# Recognition of a bacterial excisionase by a minibinder

The target is a bacterial excisionase.

Target sequence: MVGKDAVLPWWQKYTLTPEEAAEYFGLSYKKLRIFCKEHADEDFLIWNGNRALIKREQFEKYVDSQMNAI

Starting binder sequence: SAEEALKRLYESMETPSELLEGYVRHLYYIVREVLRGGDPREGREILKRAFDMGMRAIREQLAGSPELEEILRLARKYYRLFKRVVEDVIRRQ

Folding the sequences together gives this model.
């Protein structure tokens, strides 16, 4: 019985907070926060005030194309 | 390359449920970041938390399912394979 209050695993979420994305992608949380500010106009980011939300599937594709760790 | 070998390992992993597939993809991303130059000790810690999350999600979402025990078995097996990759990186340092 999975209620509405159950926390979804990261791979089932449409958006991830930077903290969640760091856990899902294996990234440094500190570096990811800086990265989001430096890439603020990217289509994989949604902004709620000063807090970034990362579109999980779109960011998967972005990271797939990278050669080095973020 | 080690990243290419990891990708082949990942692609060889059978995932008979979408839940297991998502869990394995999560582990793959963590280890890939390590192989791309991320901190392997931090990566090991993140990988353990991902394993714990995956096991909990599998138990919760497949509770009562006849395939639960097989999915748990695969989840543990795949975790050990991914963990070995990260441990090898640590040993080379």
């Amino acid at each position: 019985m999975v209620g509405k209050d159950a926390v979804l695993p990261w791979w089932q979420k449409y958006t991830l907070t930077p903290e969640e994305a760091a856990e899902y992608f294996g990234l440094s949380y500190k570096k990811l926060r800086i990265f989001c500010k430096e890439h603020a106009d990217e289509d994989f980011l949604i902004w709620n005030g000063n807090r970034a939300l990362i579109k999980r599937e779109q960011f998967e594709k972005y990271v797939d194309s990278q050669m080095n760790a973020i | 390359s080690a990243e290419e070998a990891l990708k082949r390992l990942y692609e060889s992993m059978e995932t008979p449920s979408e839940l297991l597939e998502g869990y394995v993809r999560h582990l793959y991303y963590i280890v890939r970041e390590v192989l791309r130059g991320g901190d392997p000790r931090e990566g090991r810690e993140i990988l353990k938390r991902a394993f714990d999350m995956g096991m909990r999600a599998i138990r919760e979402q497949l509770a009562g399912s006849p395939e639960l025990e097989e999915i748990l078995r695969l989840a543990r097996k795949y975790y050990r394979l991914f963990k070995r990759v990260v441990e090898d990186v640590i040993r080379r340092q």

Every structure and every effect on binding described here comes from computation, not experiment.

## The binder's second helix

The first mutant swaps Y to W at position 29, and with it in place the binder is predicted to fall far short of the parent sequence. Binder Y29 rests against target Y24, F25 and E60. The larger indole keeps these neighbors and also reaches target V63 and D64, but binder E33 loses its hydrogen bond to the backbone of target I70. The extra bulk may disturb the fit nearby.

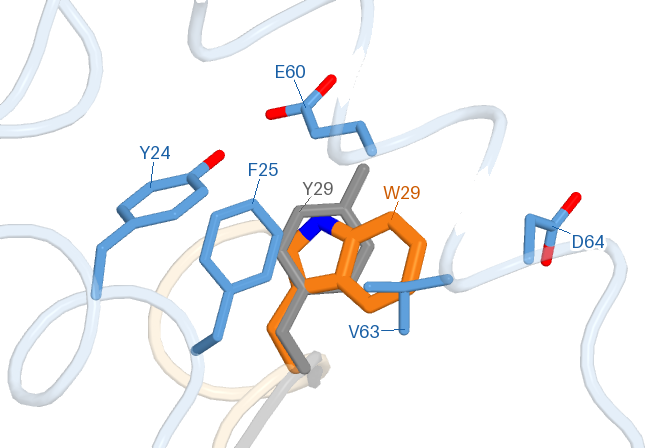
Y to W at position 29, with the old side chain gray, the new one orange, and target Y24, F25, E60, V63 and D64 blue. Only one of the repeated predictions is pictured each time, with dashes for its possible hydrogen bonds; some don't hold up in repeat predictions, and the text doesn't count them.

Swapping R to M at position 25 leads to a large loss of predicted affinity. Binder R25 forms a salt bridge with target E60 and a hydrogen bond with target Y24, despite the like charge of target R56 nearby. Methionine can replace neither bond, which probably explains the loss, though the mutant cannot be modelled reliably.

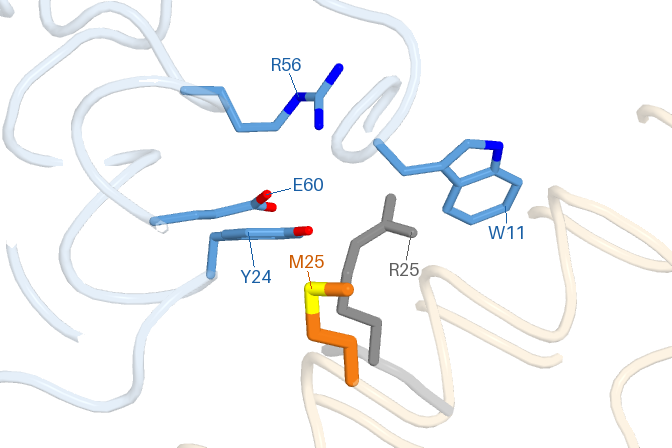
R to M at position 25, beside target Y24, R56 and E60.

For the mutant with L to D at position 19, the computed strength of binding shrinks sharply. Binder L19 lies against target W11, whereas aspartate hydrogen-bonds to target Q12. Binder H26 also loses touch with W11, and binder Q61 gives up its own bond to Q12. A charged group appears to be a poor substitute for nonpolar cover on the tryptophan.

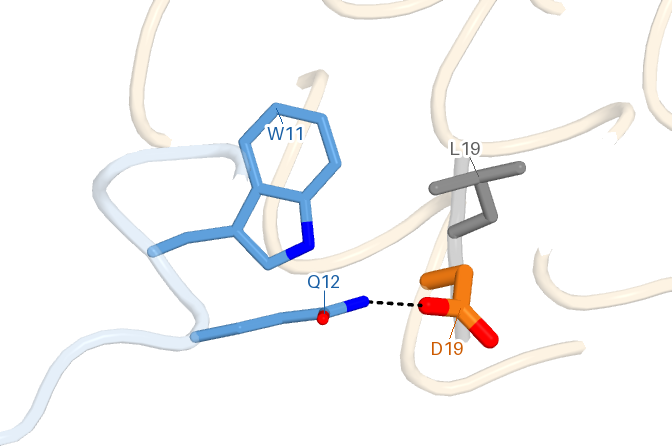
L to D at position 19, beside target W11 and Q12.

The mutant with I to L at position 30 behaves as a weaker binder in the model. The side chain's contact shifts from target G26 to F25, and binder E33 also parts from G26. The two isomers are similarly hydrophobic, so the cost probably comes from their different branching.

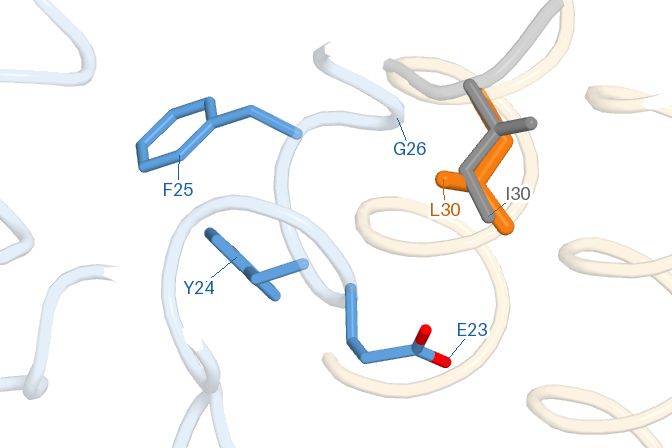
I to L at position 30, near target F25 and G26.

Here a swap of E to M at position 33 lowers predicted binding. Methionine touches target G26, L27 and A69 as glutamate does, but drops the hydrogen bond to the backbone of target I70. Binder R36 also stops resting against A69. Nonpolar contact alone seems insufficient where the target offers backbone groups to bond with.

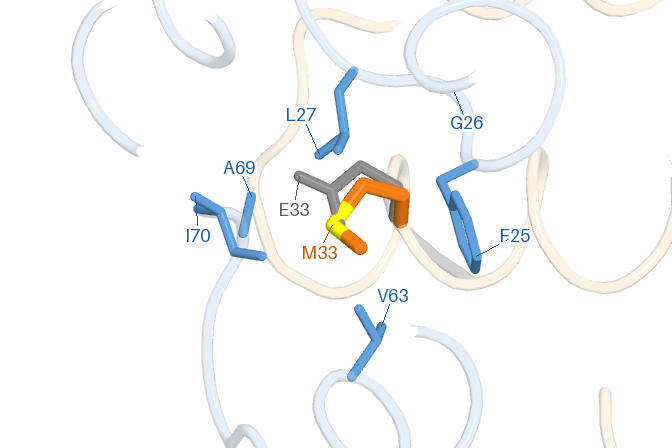
E to M at position 33, near target G26, L27, A69 and I70.

The mutant with E to S at position 33 is flagged by the prediction as probably tighter than the parent sequence. Serine gives up target L27, A69 and I70, but stays against target G26 and hydrogen-bonds to its backbone. Taken with the methionine result, this suggests that a well-placed polar group matters more here than breadth of contact. S33 joins the parent sequence.

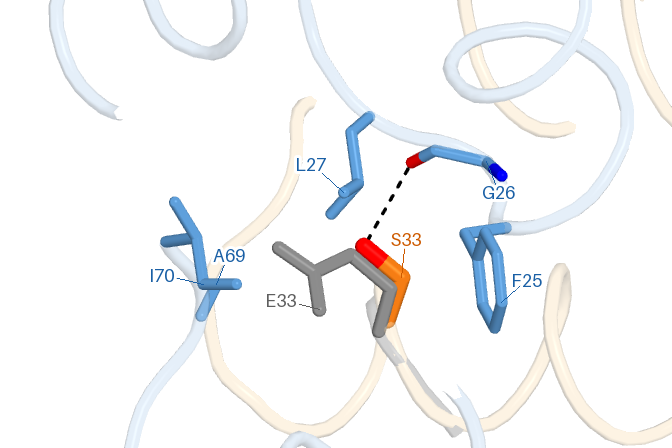
E to S at position 33, near target G26, L27, A69 and I70.

## The binder's third helix

With I to N at position 46 in place, the binder is predicted to underperform the parent sequence. Binder I46 leans on target E23 and G26, and asparagine trades that packing for a hydrogen bond to the E23 backbone. Elsewhere, binder Y29 gains a bond to target D64, while binder R36 loses one to target V63 and binder I30 leaves G26. Lost packing is a plausible cause, but the scattered changes make it hard to isolate.

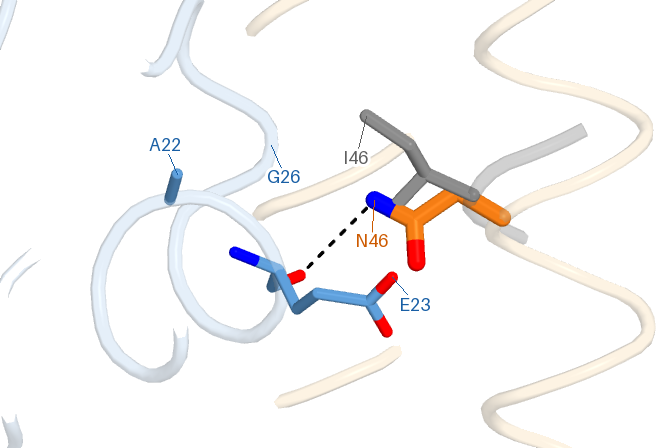
I to N at position 46, beside target A22, E23 and G26.

Swapping R to N at position 49 brings a steep loss of predicted affinity. Binder R49 forms a salt bridge with target E23, which the shorter, neutral asparagine hardly reaches. The position appears to need arginine's charge, its length, or both.

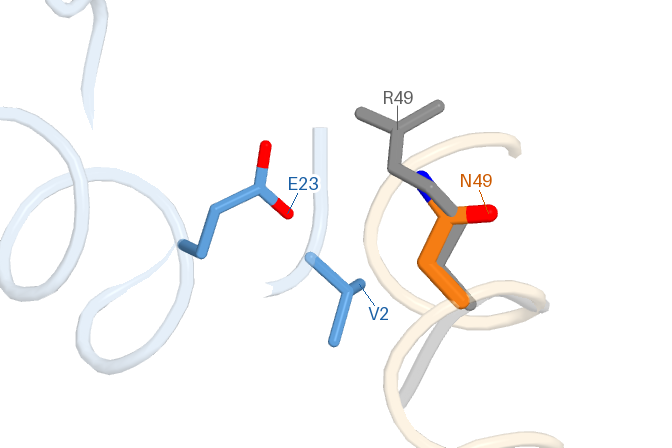
R to N at position 49, with target V2 and E23.

For the mutant with I to T at position 46, the computed strength of binding stays about the same. Threonine keeps contact with target E23, although both it and binder I30 are now out of touch with target G26. Branched like isoleucine, it may preserve the packing that matters most. The swap is not carried forward.

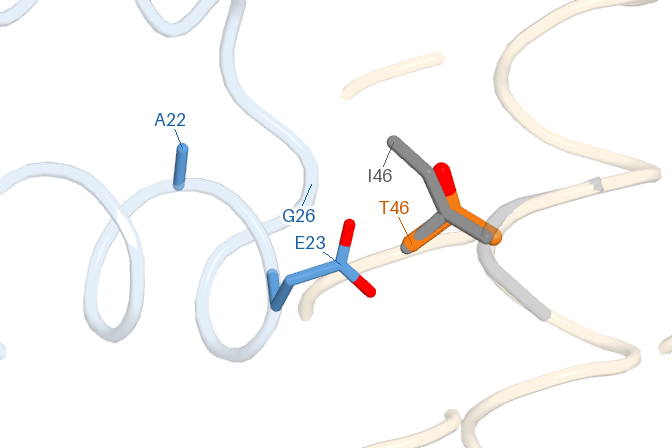
I to T at position 46, beside target A22, E23 and G26.

The mutant with M to L at position 53 behaves in the model as roughly equivalent to the parent sequence. Leucine sits against target P9 and W10 just as methionine does, suggesting that either nonpolar chain can cover these rings. The parent sequence keeps M53.

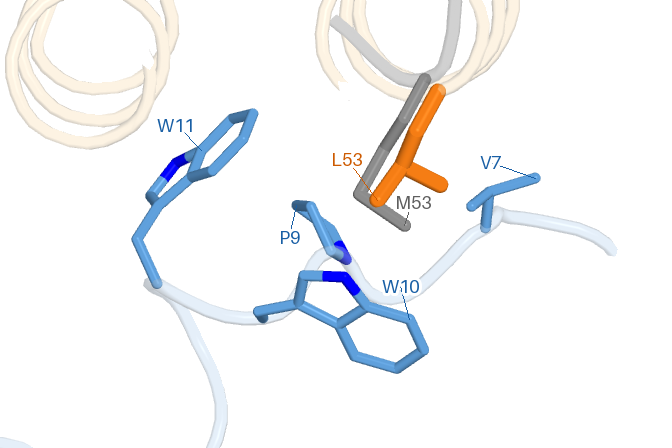
M to L at position 53, near target P9, W10 and W11.

## Around target residues 23 to 27

Here a swap of Y to E at position 29 greatly lowers predicted binding. It removes the ring that lies against target Y24, F25 and E60, and the mutant has no dependable modelled arrangement. A carboxylate would cover the aromatic residues poorly and could repel E60. Since tryptophan also fares badly, the site seems to favor a ring of tyrosine's size.

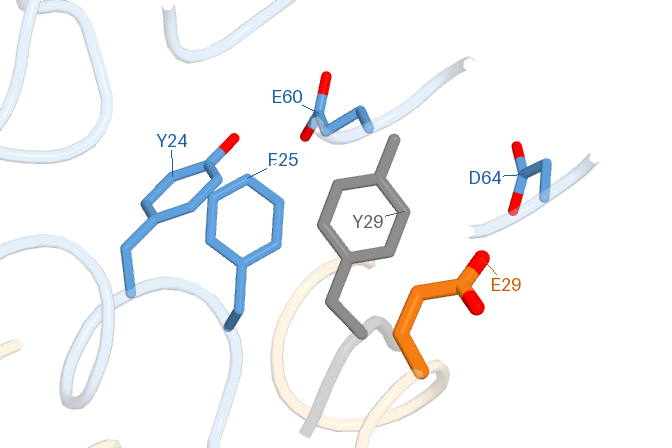
Y to E at position 29, near target Y24, F25, E60 and D64.

The mutant with I to K at position 46 is predicted to be tighter than the parent sequence. Lysine preserves the packing against target E23 and G26 and adds a hydrogen bond to the backbone of target L27. Its long hydrocarbon stem and polar tip plausibly let it do both jobs. Binder Y29 also gains a bond to target D64, and the backbone bond of binder S33 moves from target G26 to F25. Binder I30 loses its packing against G26, as does binder R32 against D64. K46 joins S33 in the parent sequence.

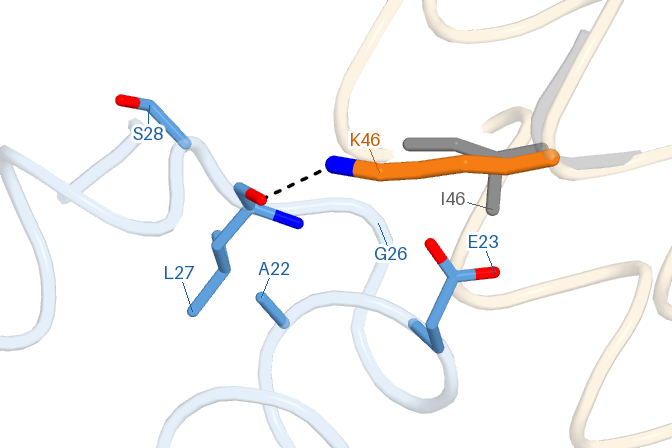
I to K at position 46, beside target E23, G26 and L27.

With K to S at position 46 in place, the binder is expected to underperform the parent sequence by a wide margin. Serine only grazes target E23 and reaches neither G26 nor L27, and binder S33 returns its bond to G26. Across the swaps at position 46, the side chains that pack against E23 fare best, so polarity alone seems insufficient.

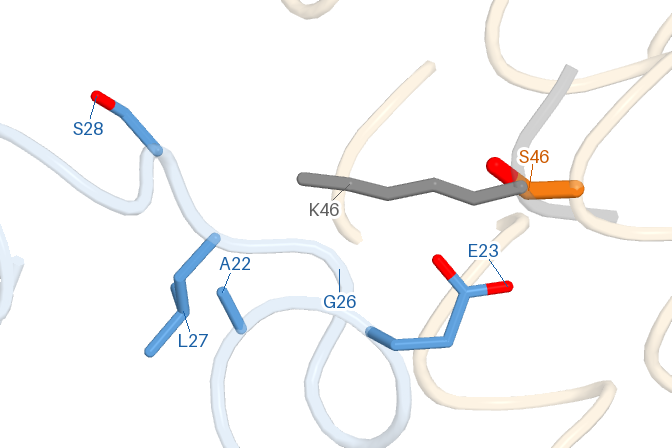
K to S at position 46, beside target E23, G26 and L27.

Swapping R to V at position 25 causes a large loss of predicted affinity. Valine merely brushes target Y24, giving up both the hydrogen bond there and the salt bridge to target E60. Binder Y29 also loses its hold on target D64. As with methionine, a nonpolar side chain seems unable to stand in for arginine's charged head.

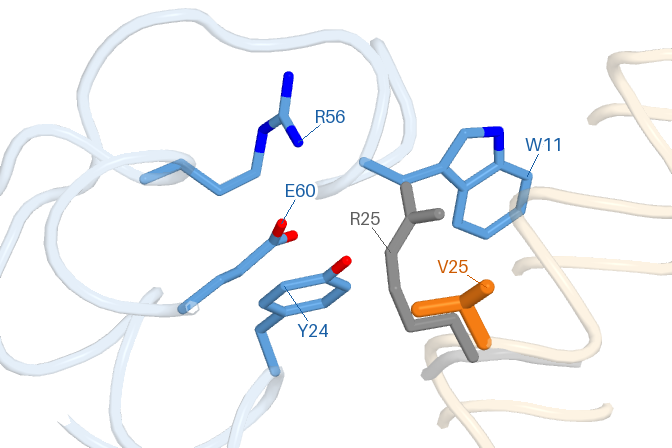
R to V at position 25, beside target Y24, R56 and E60.

## The target's proline and tryptophan patch

For the mutant with A to M at position 57, the computed strength of binding shrinks greatly. Both side chains touch target P9, so the added length finds no new partner. Some packing is gained elsewhere, but binder Y29 loses its bond to target D64 and binder S33 its bond to target F25. The local contacts do not explain the loss, though the larger residue may shift how the binder sits.

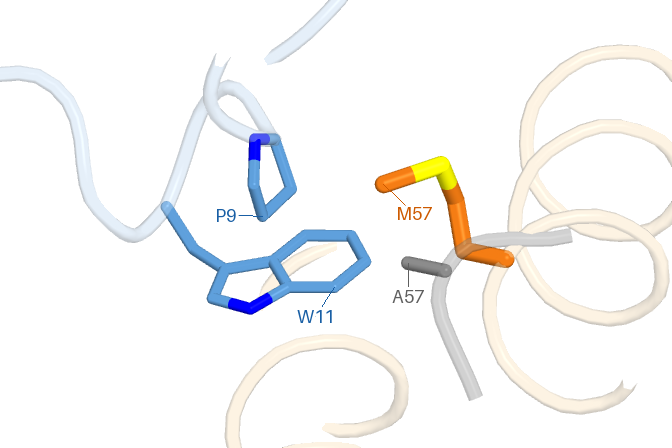
A to M at position 57, near target P9 and W11.

The mutant with M to V at position 53 behaves as a compromised binder in the model. In the current parent sequence, binder M53 spans target P9, W10 and W11, whereas valine reaches only W10. Binder H26 gains contact with W10, apparently without making up the difference. Since leucine is tolerated, the likely problem is valine's shorter reach.

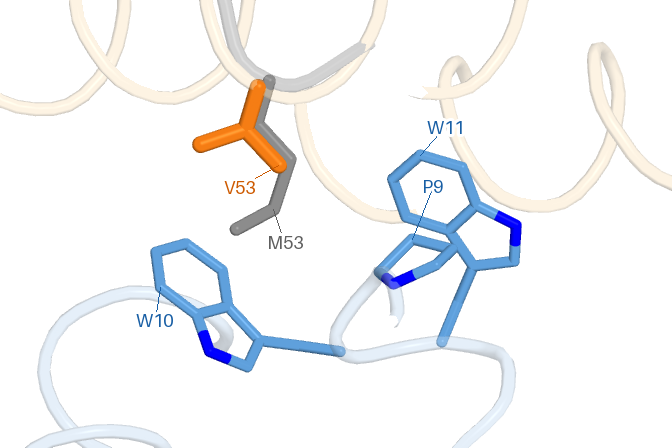
M to V at position 53, near target P9, W10 and W11.

## The interface as a whole

The best design carries E to S at position 33 and I to K at position 46, and is predicted to bind far better than the starting binder, with a confidently modelled interface.

Final binder sequence: SAEEALKRLYESMETPSELLEGYVRHLYYIVRSVLRGGDPREGREKLKRAFDMGMRAIREQLAGSPELEEILRLARKYYRLFKRVVEDVIRRQ

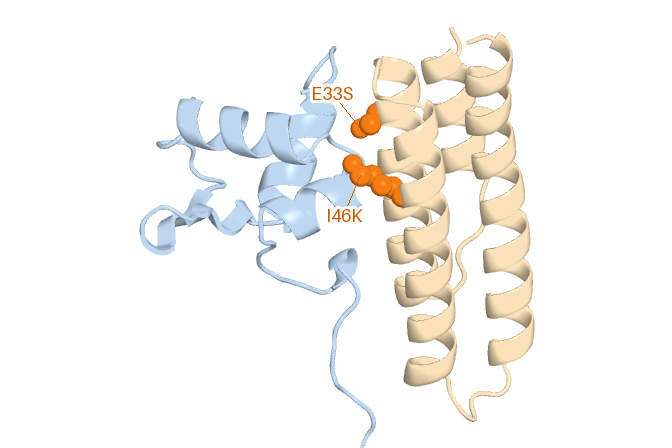
The whole final complex, with the target pale blue, the binder pale orange, and the changed side chains S33 and K46 as orange spheres.

The predictions favor a binder that meets this target's acidic residues with arginine: binder R25 pairs with target E60, and binder R49 with target E23. Binder R32 likewise pairs with target D64, and binder R36 bonds to the backbone of target V63 and Q66, though no swap tests either.

The target's rings call for nonpolar partners of suitable size. On the binder, the predictions favor tyrosine at 29, leucine at 19, methionine or leucine at 53, and a small alanine at 57. Along the backbone of target F25 to L27, they favor hydrogen bonds from a short serine at binder position 33 and a long lysine at 46, with isoleucine preferred to leucine at 30.

They disfavor removing the charge at binder positions 25 or 49, placing an acid at 19 or 29, adding bulk at 29 or 57, putting methionine at 33, and shortening 46 or 53 until their packing is lost.